# Substitutions in a minibinder against a HAD-IIIA family hydrolase

The target was a HAD-IIIA family hydrolase, or possibly one domain of it, and the binder was a 72-residue minibinder. All structures and effects described here came from computational prediction, and none was measured.

Target sequence: MILNLFSKIMPSYRFGKLINMDINIFLNKSLIIFDVDNTLVFSEGTETKKEIIDWFKKINENYKCICLSNSRTIKKRKDKISKLLGCQIFLSIFKKPSKKLFKSIKDTYNVEASKVIIVGDRIFPDILFGNLNGAVTVLVEPINNKENILIRIIRKIERFSLFLIDSFGYNKK

Starting binder sequence: QDGMTDQQYLDWIAESANENDYELMIMIIITPQLVFVIAVKQEGDKVRIYLMRYEVRDGKLHLESKELIFEQ

Modelled complex:
Amino acid sequence: MILNLFSKIMPSYRFGKLINMDINIFLNKSLIIFDVDNTLVFSEGTETKKEIIDWFKKINENYKCICLSNSRTIKKRKDKISKLLGCQIFLSIFKKPSKKLFKSIKDTYNVEASKVIIVGDRIFPDILFGNLNGAVTVLVEPINNKENILIRIIRKIERFSLFLIDSFGYNKK
Amino acid sequence: QDGMTDQQYLDWIAESANENDYELMIMIIITPQLVFVIAVKQEGDKVRIYLMRYEVRDGKLHLESKELIFEQ
């Protein structure tokens, strides 16, 4: 049996809490794409921590930012989230990690892939999405554990896979 | 009979996840011709995990079986 772990799950950067990231990574970037659920707002909600609101608004004042979500409820929530954060939520019929989604973003904002940063808490949709398309990827911790139990289990599987790749792939260069 | 390149597998995974609304996909390449995929999906209020067997023919994945292996 051959088990294949795809090399495109390694983020370019890893930080703990979103608000503690080194924002110098945004210098000379044309577009910053943020995942919504458990990255900027509470999962499936329209609220978040004040520190995240304050942090994001400062980023959004200095850099071009959009938000992206695979959630089925995003259309219903977008107006409240946009008002809360001052962000633009990009809606599409395509979902992460589809290349068609990234192409539509590139065409809409007229940006080069290498000048795009993607920030999220999930490897499969966020990190894979960015890496497949040549963007810079940033993995952060989820805001909290208050989300669908399936997603919590999936995140553990993703982070364990990353740990394995660190141990066998990138550490043995 | 040739398999697929890593990039071809990754491109297929990205499109399959989009088309099927999978939350996670794990691909297990047994031989260049035999591939298994485990896919996790939220369907309504249920979580489903599928085990799928694919044959690689002419550089493409062809679904040979799909089994529901977990539902809750």
């Amino acid at each position: 049996m051959i088990l294949n772990l795809f090399s495109k799950i390694m983020p370019s950067y890893r930080f703990g809490k979103l608000i503690n990231m080194d924002i110098n990574i945004f210098l000379n970037k044309s577009l910053i794409i943020f995942d919504v659920d458990n990255t900027l707002v509470f999962s499936e909600g329209t609220e978040t921590k004040k520190e995240i609101i304050d942090w994001f608004k400062k980023i959004n004042e200095n850099y071009k930012c959009i938000c992206l979500s695979n959630s089925r409820t995003i259309k219903k929530r977008k107006d409240k989230i946009s008002k809360l954060l001052g962000c633009q939520i990009f809606l599409s019929i395509f979902k992460k990690p589809s290349k068609k989604l990234f192409k539509s973003i590139k065409d809409t904002y007229n940006v080069e892939a290498s000048k795009v940063i993607i920030v999220g808490d999930r490897i499969f949709p966020d990190i894979l999405f960015g890496n497949l398309n040549g963007a810079v990827t940033v993995l952060v911790e989820p805001i909290n554990n208050k989300e669908n139990i399936l997603i919590r289990i999936i995140r553990k599987i993703e982070r364990f896979s990353l740990f394995l790749i660190d141990s066998f792939g990138y550490n043995k260069k | 009979q040739d398999g697929m390149t890593d990039q071809q597998y990754l491109d297929w995974i990205a499109e399959s996840a989009n088309e099927n609304d999978y939350e996670l996909m794990i691909m297990i390449i047994i031989t260049p011709q035999l591939v298994f995929v485990i896919a996790v999906k939220q369907e309504g209020d249920k979580v489903r995990i599928y085990l799928m067997r694919y044959e690689v023919r002419d550089g493409k994945l062809h679904l040979e079986s799909k089994e529901l292996i977990f539902e809750q």

The site spanned both loops and helices of the target. It included a lysine-rich stretch from Phe94 to Lys100, the loop residues Arg122 and Asn148, and hydrophobic helical surfaces bearing Phe124, Leu132, Leu150, Ile151, Ile154 and Ile157. In the starting model, the binder's first helix ran along the lysine-rich stretch, its strands faced the helix carrying target Ile154, and helix and strands converged on target Phe124. All substitutions were made in the binder, with the starting design as the first running best.

## Trial 1: Leu24Asn

Leu24Asn, in the binder's first strand, was predicted to destabilize the complex. Leucine had rested against target Phe124, Ile154 and Ile157, whereas the asparagine variant could not be placed reliably on the target. A shorter, polar amide probably suited this hydrophobic patch poorly, since it would shed water without finding hydrogen-bond partners among those side chains.

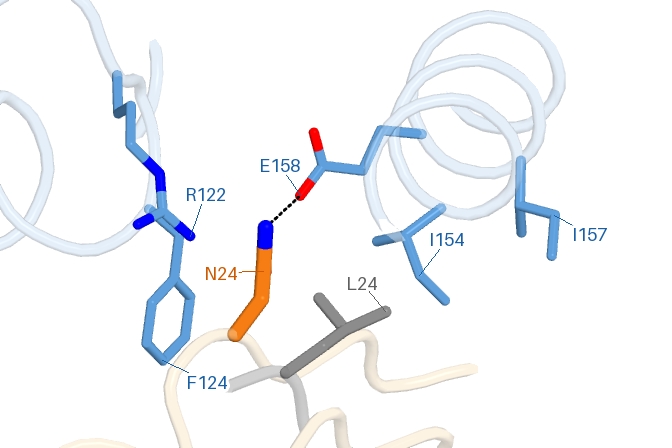
Leu24Asn, with the old side chain in gray, the new one in orange, and target Arg122, Phe124, Ile154, Ile157 and Glu158 in blue. Dashes in these pictures mark polar contacts in a single prediction; the text counts only contacts that most of the models share.

## Trial 2: Ile13Ala

The predicted effect of Ile13Ala, in the first helix, was negative. Isoleucine had covered part of target Phe124, and with alanine no dependable arrangement of the two proteins emerged. A lone methyl group was likely too small to maintain that packing against the aromatic ring.

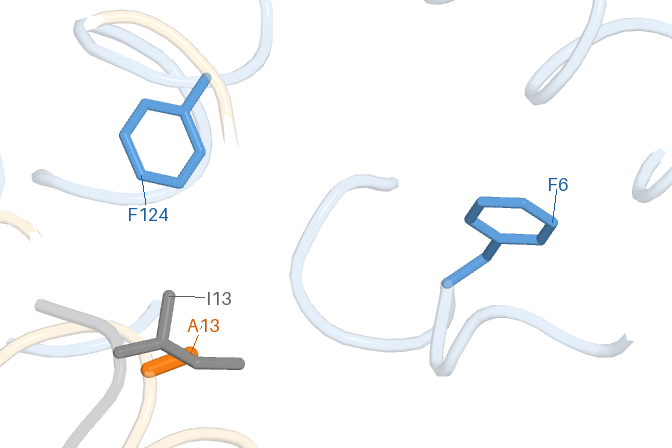
Ile13Ala beside target Phe6 and Phe124.

## Trial 3: Ile13Glu and Met27Leu

Together, Ile13Glu in the first helix and Met27Leu in the first strand were predicted to destabilize the complex. Binder Ile13 had touched target Phe124, while binder Met27 had no consistent partner on the target. The variant's position was uncertain. A carboxylate beside a hydrophobic ring was a plausible cause, but the trial did not separate the two substitutions.

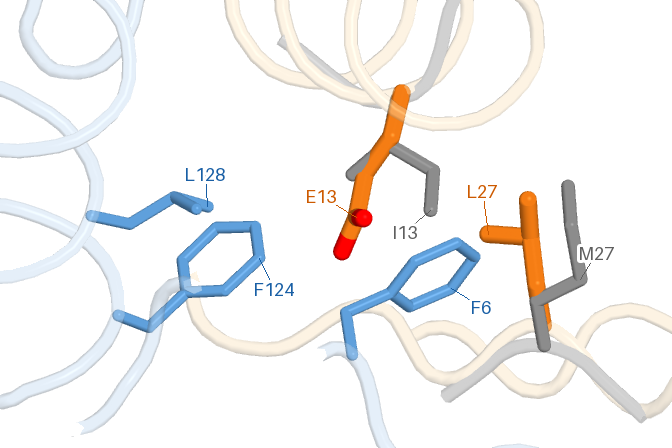
Ile13Glu and Met27Leu overlaid on the earlier design's pose, with target Phe6, Phe124 and Leu128.

## Trial 4: Ile28Met

Ile28Met, in the first strand, had a negative predicted effect. Isoleucine had only grazed target Met1 and Ile2, yet the variant had no well-defined binding mode. Such light contacts did not explain the result. Beta-branched residues generally favor strands, so the cost may have arisen within the binder's own fold.

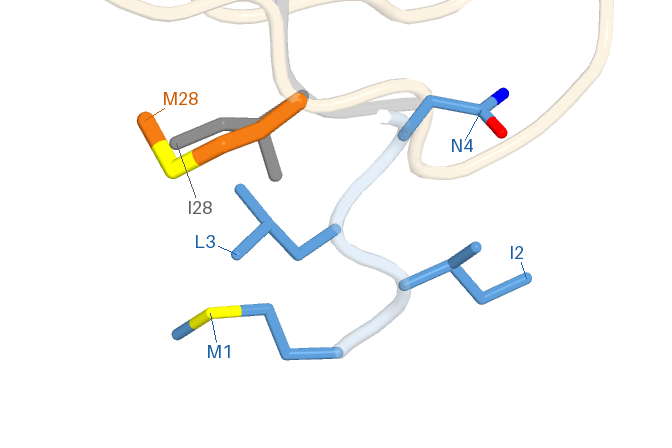
Ile28Met superimposed on the earlier design's pose, near target Met1, Ile2, Leu3 and Asn4.

## Trial 5: Leu10Val

In the first helix, Leu10Val was predicted to destabilize the complex. Leucine had reached target Lys8 and Leu132, and the valine variant could not be positioned with confidence. Valine is shorter and less favorable in a helix, so lost reach, a less stable helix or both may have contributed.

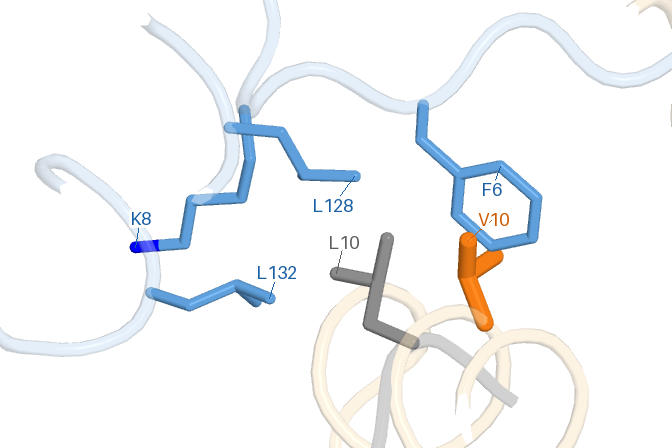
Leu10Val laid over the earlier design's pose, with target Phe6, Lys8, Leu128 and Leu132.

## Trial 6: Met25Leu

For Met25Leu, in the first strand, the predicted effect was negative. Methionine had lain against target Phe124, and the variant's contacts were left unresolved. Both residues are hydrophobic, which pointed to shape: a flexible, unbranched methionine may have fitted around the ring where a forked leucine could not.

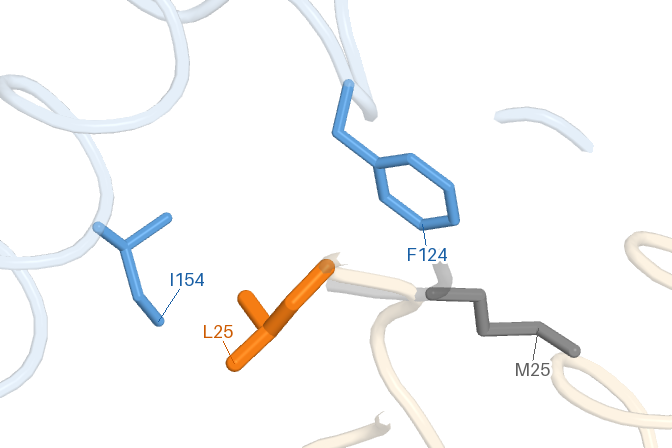
Met25Leu overlaid on the earlier design's pose, beside target Phe124 and Ile154.

## Trial 7: Glu15Asp and Ile30Ala

The combination of Glu15Asp in the first helix and Ile30Ala in the first strand was predicted to destabilize the complex. Glutamate had formed a hydrogen bond to target Ser98 and a salt bridge with target Lys100, while the isoleucine had no persistent target contact. No trustworthy placement was found for the variant. Aspartate may have fallen short of those partners, or alanine may have weakened the strand, and neither could be singled out.

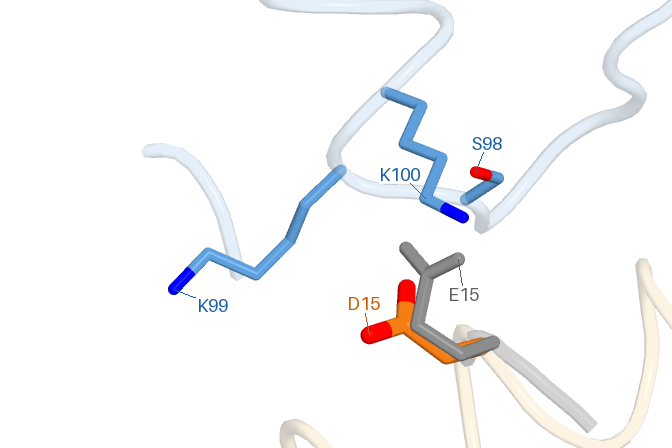
Glu15Asp next to target Ser98, Lys99 and Lys100.

## Trial 8: Gln42Leu

Gln42Leu, in the second strand, gave a negative predicted effect. Glutamine had hydrogen-bonded to target Asn148, and the leucine variant did not settle into a clear orientation. A nonpolar side chain may have been a poor match for this polar spot beside the target's hydrophobic helix, although the value of the hydrogen bond itself remained unclear.

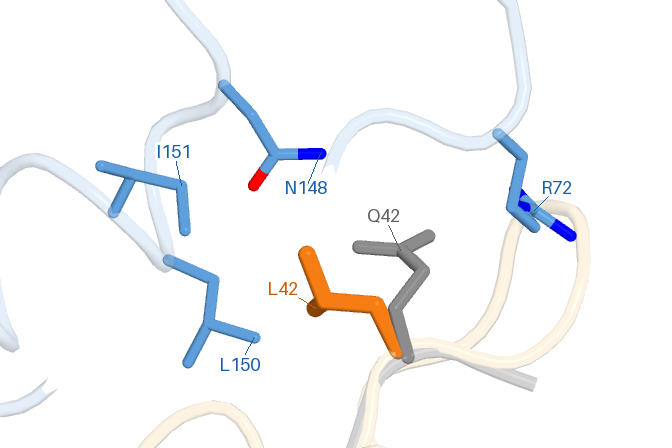
Gln42Leu superimposed on the earlier design's pose, with target Arg72, Asn148, Leu150 and Ile151.

## Trial 9: Glu23Asp

Glu23Asp, in the first strand, was predicted to destabilize the complex. Glutamate had engaged target Arg122 through a backbone hydrogen bond and a salt bridge, and had leaned on target Ile151. The variant's interface was too uncertain to interpret. Aspartate kept the charge but lacked one methylene group, suggesting that length mattered here. The starting design remained the running best.

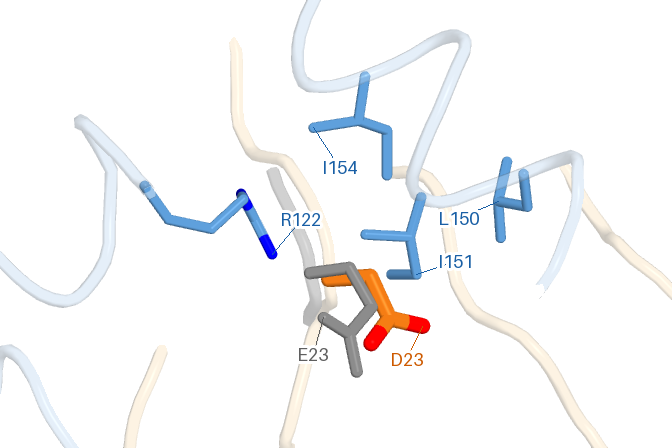
Glu23Asp laid over the earlier design's pose, near target Arg122, Leu150, Ile151 and Ile154.

## Trial 10: Gln7Glu

Gln7Glu, in the first helix, was predicted to stabilize the complex and entered the running best. Glutamine had brushed target Lys99 and Leu132, and glutamate only brushed that lysine. Elsewhere, the hydrogen bond from binder Gln42 to target Asn148 disappeared, so it seemed dispensable in this design. The contacts did not account for the gain, though longer-range attraction to the target's lysine-rich stretch could have helped.

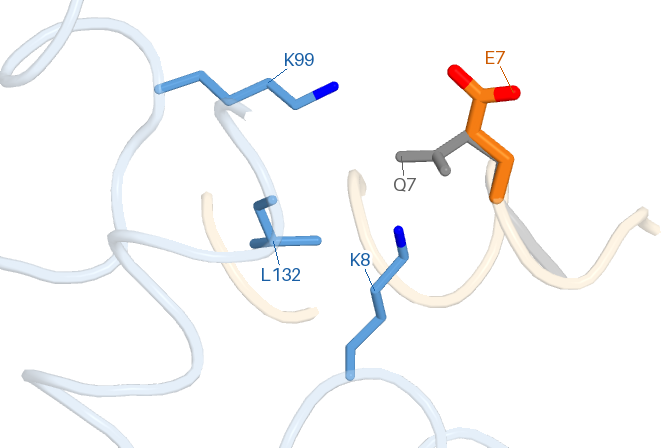
Gln7Glu with target Lys8, Lys99 and Leu132.

## Trial 11: Glu23Gln

The predicted effect of Glu23Gln, in the first strand, was about neutral, and the running best kept glutamate. Glutamine preserved the backbone hydrogen bond to target Arg122 but gave up the salt bridge. Set beside Glu23Asp, this suggested that side-chain length and the backbone interaction counted for more than negative charge.

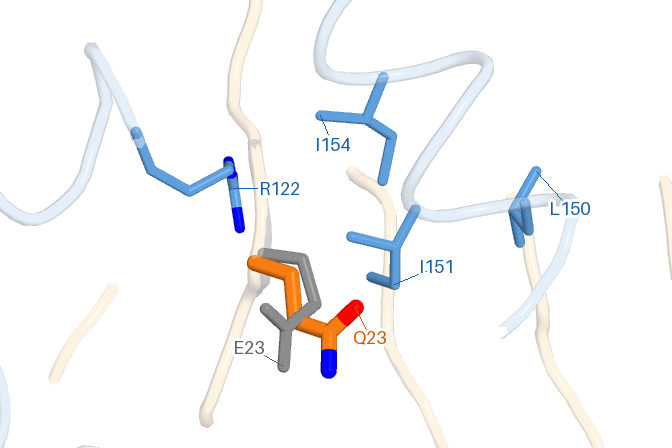
Glu23Gln beside target Arg122, Leu150, Ile151 and Ile154.

## Trial 12: Ala14Ser

Ala14Ser, in the first helix, was predicted to destabilize the complex and was not kept. Alanine had nestled against target Pro97, whereas serine hydrogen-bonded to the backbone of target Pro97 and Lys99. The new bonds perhaps failed to repay the cost of stripping water from a hydroxyl and fitting it into a snug space.

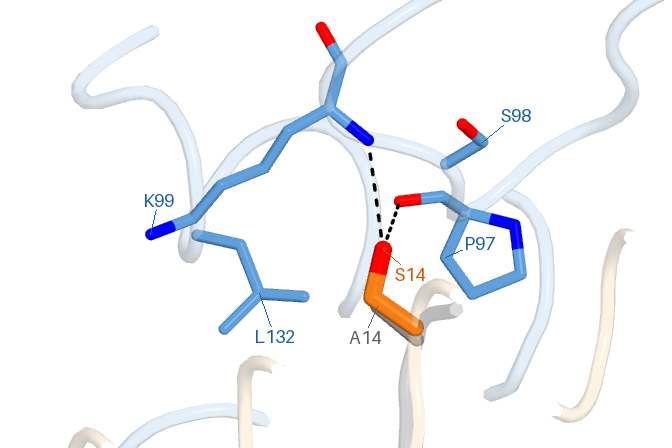
Ala14Ser among target Pro97, Ser98, Lys99 and Leu132.

## Trial 13: Asn18Ser

Asn18Ser, in the first helix, had a positive predicted effect and joined Gln7Glu in the running best. Asparagine had contacted target Phe94 and Ser98 and hydrogen-bonded to the backbone of target Lys95. Serine retained that bond and packed against the lysine itself. New packing also appeared between binder Asp11 and target Lys99, and between binder Glu15 and target Ser98. The smaller side chain may have let the helix sit more closely along this stretch.

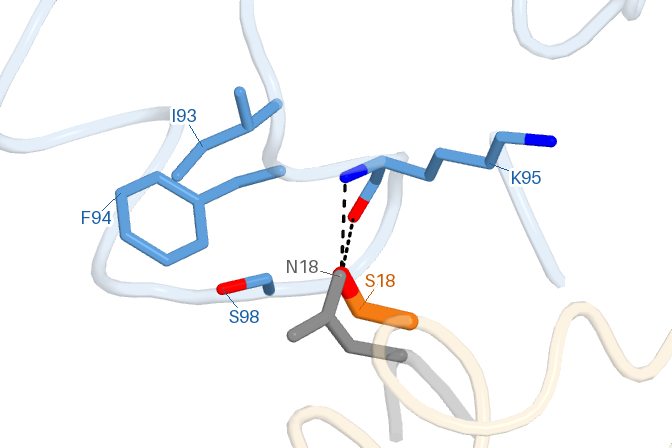
Asn18Ser near target Ile93, Phe94, Lys95 and Ser98.

## Trial 14: Ile13Met

Ile13Met, in the first helix, was predicted to leave the stability of the complex essentially unchanged and was not carried forward. Methionine met target Phe124, as isoleucine had. Together with the alanine and glutamate variants, this implied a preference for hydrophobic bulk with some freedom of shape.

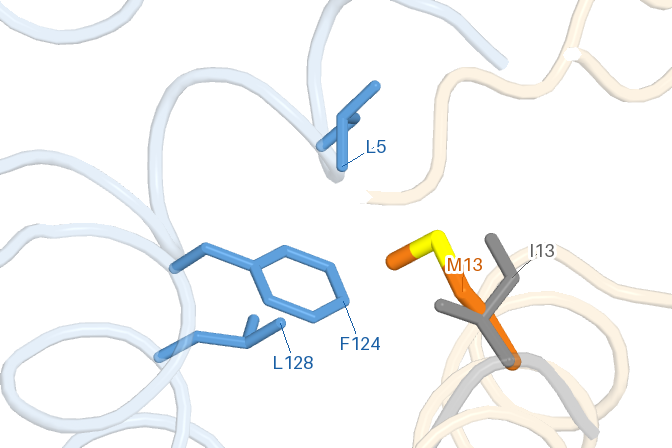
Ile13Met with target Leu5, Phe124 and Leu128.

## Trial 15: Ala14Val

In the first helix, Ala14Val was predicted to destabilize the complex severely, so the running best kept alanine. The original methyl group had sat against target Pro97, and the valine variant yielded no reliable model of the complex. With serine also unfavorable, the simplest inference was a lack of room, with branched valine pushing the helix away from the target.

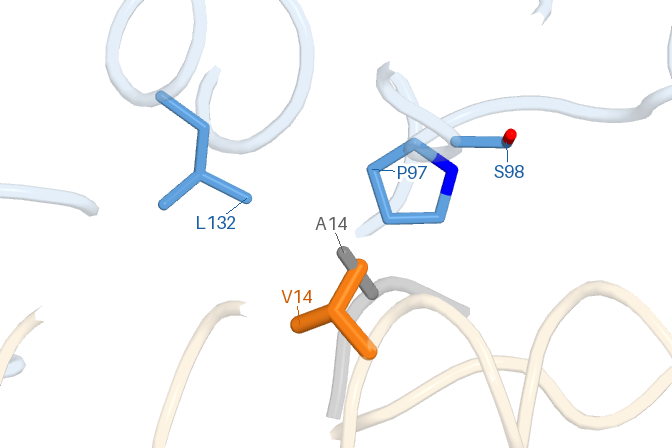
Ala14Val next to target Pro97, Ser98 and Leu132.

## Trial 16: Gly3Val and Val40Leu

Gly3Val in the N-terminal loop and Val40Leu in the second strand were jointly predicted to stabilize the complex, and both entered the running best. Binder position 3 made no lasting target contact before or after. Leucine at position 40 lay against target Leu150 and Ile154, as valine had.

Elsewhere, binder Glu7 gained a salt bridge with target Lys99, binder Glu23 gained packing with target Leu150, and binder Leu24 regained contact with target Ile157. The longer leucine may have filled the hydrophobic interface better, but it was not tried alone, and a less flexible loop could also have contributed.

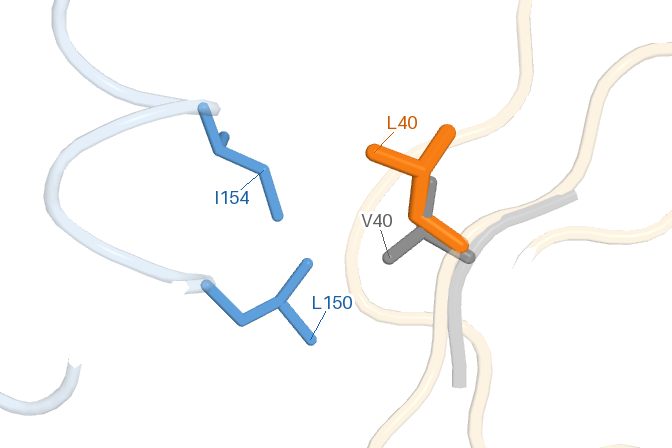
Val40Leu beside target Leu150 and Ile154.

## Trial 17: Glu15Met

The predicted effect of Glu15Met, in the first helix, was negative, and the substitution was dropped. In the running best, glutamate had packed against target Ser98 and hydrogen-bonded both to it and to the backbone of target Lys99. Methionine held no consistent contact with the target, probably because its largely nonpolar side chain could not replace the carboxylate as a hydrogen-bond acceptor.

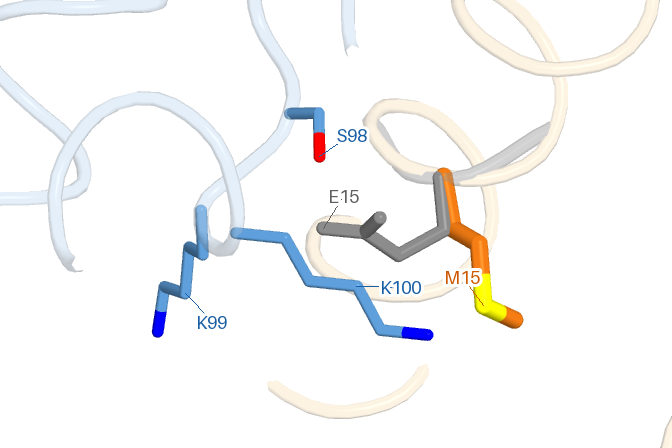
Glu15Met near target Ser98, Lys99 and Lys100.

## Trial 18: Asp21Ser

Asp21Ser, in the loop after the first helix, had a roughly neutral predicted effect and was not retained. Aspartate had formed salt bridges with target Arg72 and Lys95 and rested against the latter, while serine made a hydrogen bond to that lysine. Binder Asp6 also came against target Met1, and binder Glu15 against target Lys100. These contacts may have offset the loss, or the salt bridges may have contributed little.

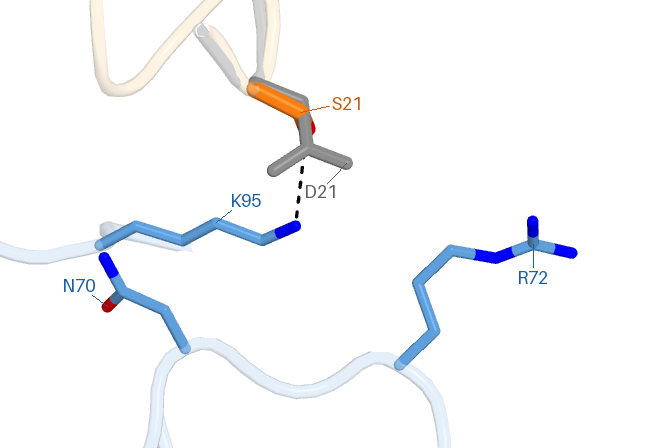
Asp21Ser with target Asn70, Arg72 and Lys95.

## The overall best design

The best design carried Gly3Val, Gln7Glu, Asn18Ser and Val40Leu. Together they were predicted to stabilize the complex greatly relative to the start, and the interface was modelled with confidence.

Final binder sequence: QDVMTDEQYLDWIAESASENDYELMIMIIITPQLVFVIALKQEGDKVRIYLMRYEVRDGKLHLESKELIFEQ

In this model, binder Tyr9, Leu10 and Ile28 met the target's N-terminal Leu3, Leu5 and Ile2, respectively. The hydrogen bond from binder Gln42 to target Asn148 was present again.

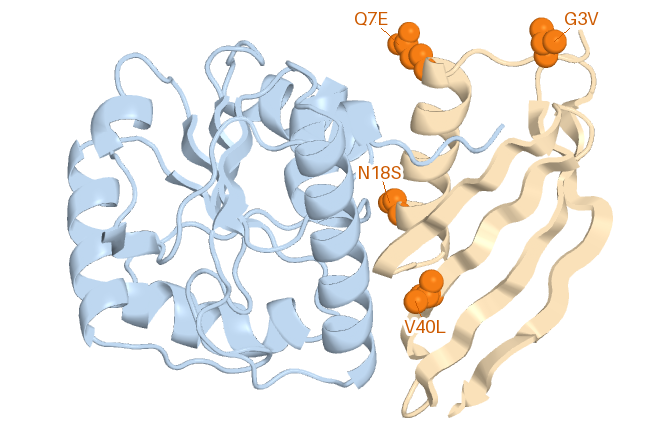
The whole final complex, with the target in pale blue, the binder in pale orange and the side chains that differ from the start as orange spheres.

## What this target wants from a binder

The predictions favored hydrophobic cover for target Phe124, supplied by isoleucine or methionine at binder position 13 along with binder Ala17, Leu24 and Met25. Binder Leu24, Leu40 and Val47 extended that surface over target Leu150, Ile154 and Ile157, although Leu40 was only assessed together with binder Val3.

Along the target's lysine-rich stretch, they favored glutamate at binder positions 7 and 15, alanine at 14 against target Pro97, and a small hydrogen-bonding serine at 18. Near target Arg122, glutamate or glutamine served at binder position 23. The salt bridges from binder positions 21 and 23 could each be given up at little predicted cost.

The predictions argued most strongly against enlarging binder Ala14. They also disfavored shorter side chains at binder positions 10, 13 and 23, a polar one at 24, and nonpolar ones at 15 and 42. Even the conservative Met25Leu and Ile28Met were unfavorable in the starting design, so the modelled interface appeared to depend on side-chain length and shape as well as on chemical class.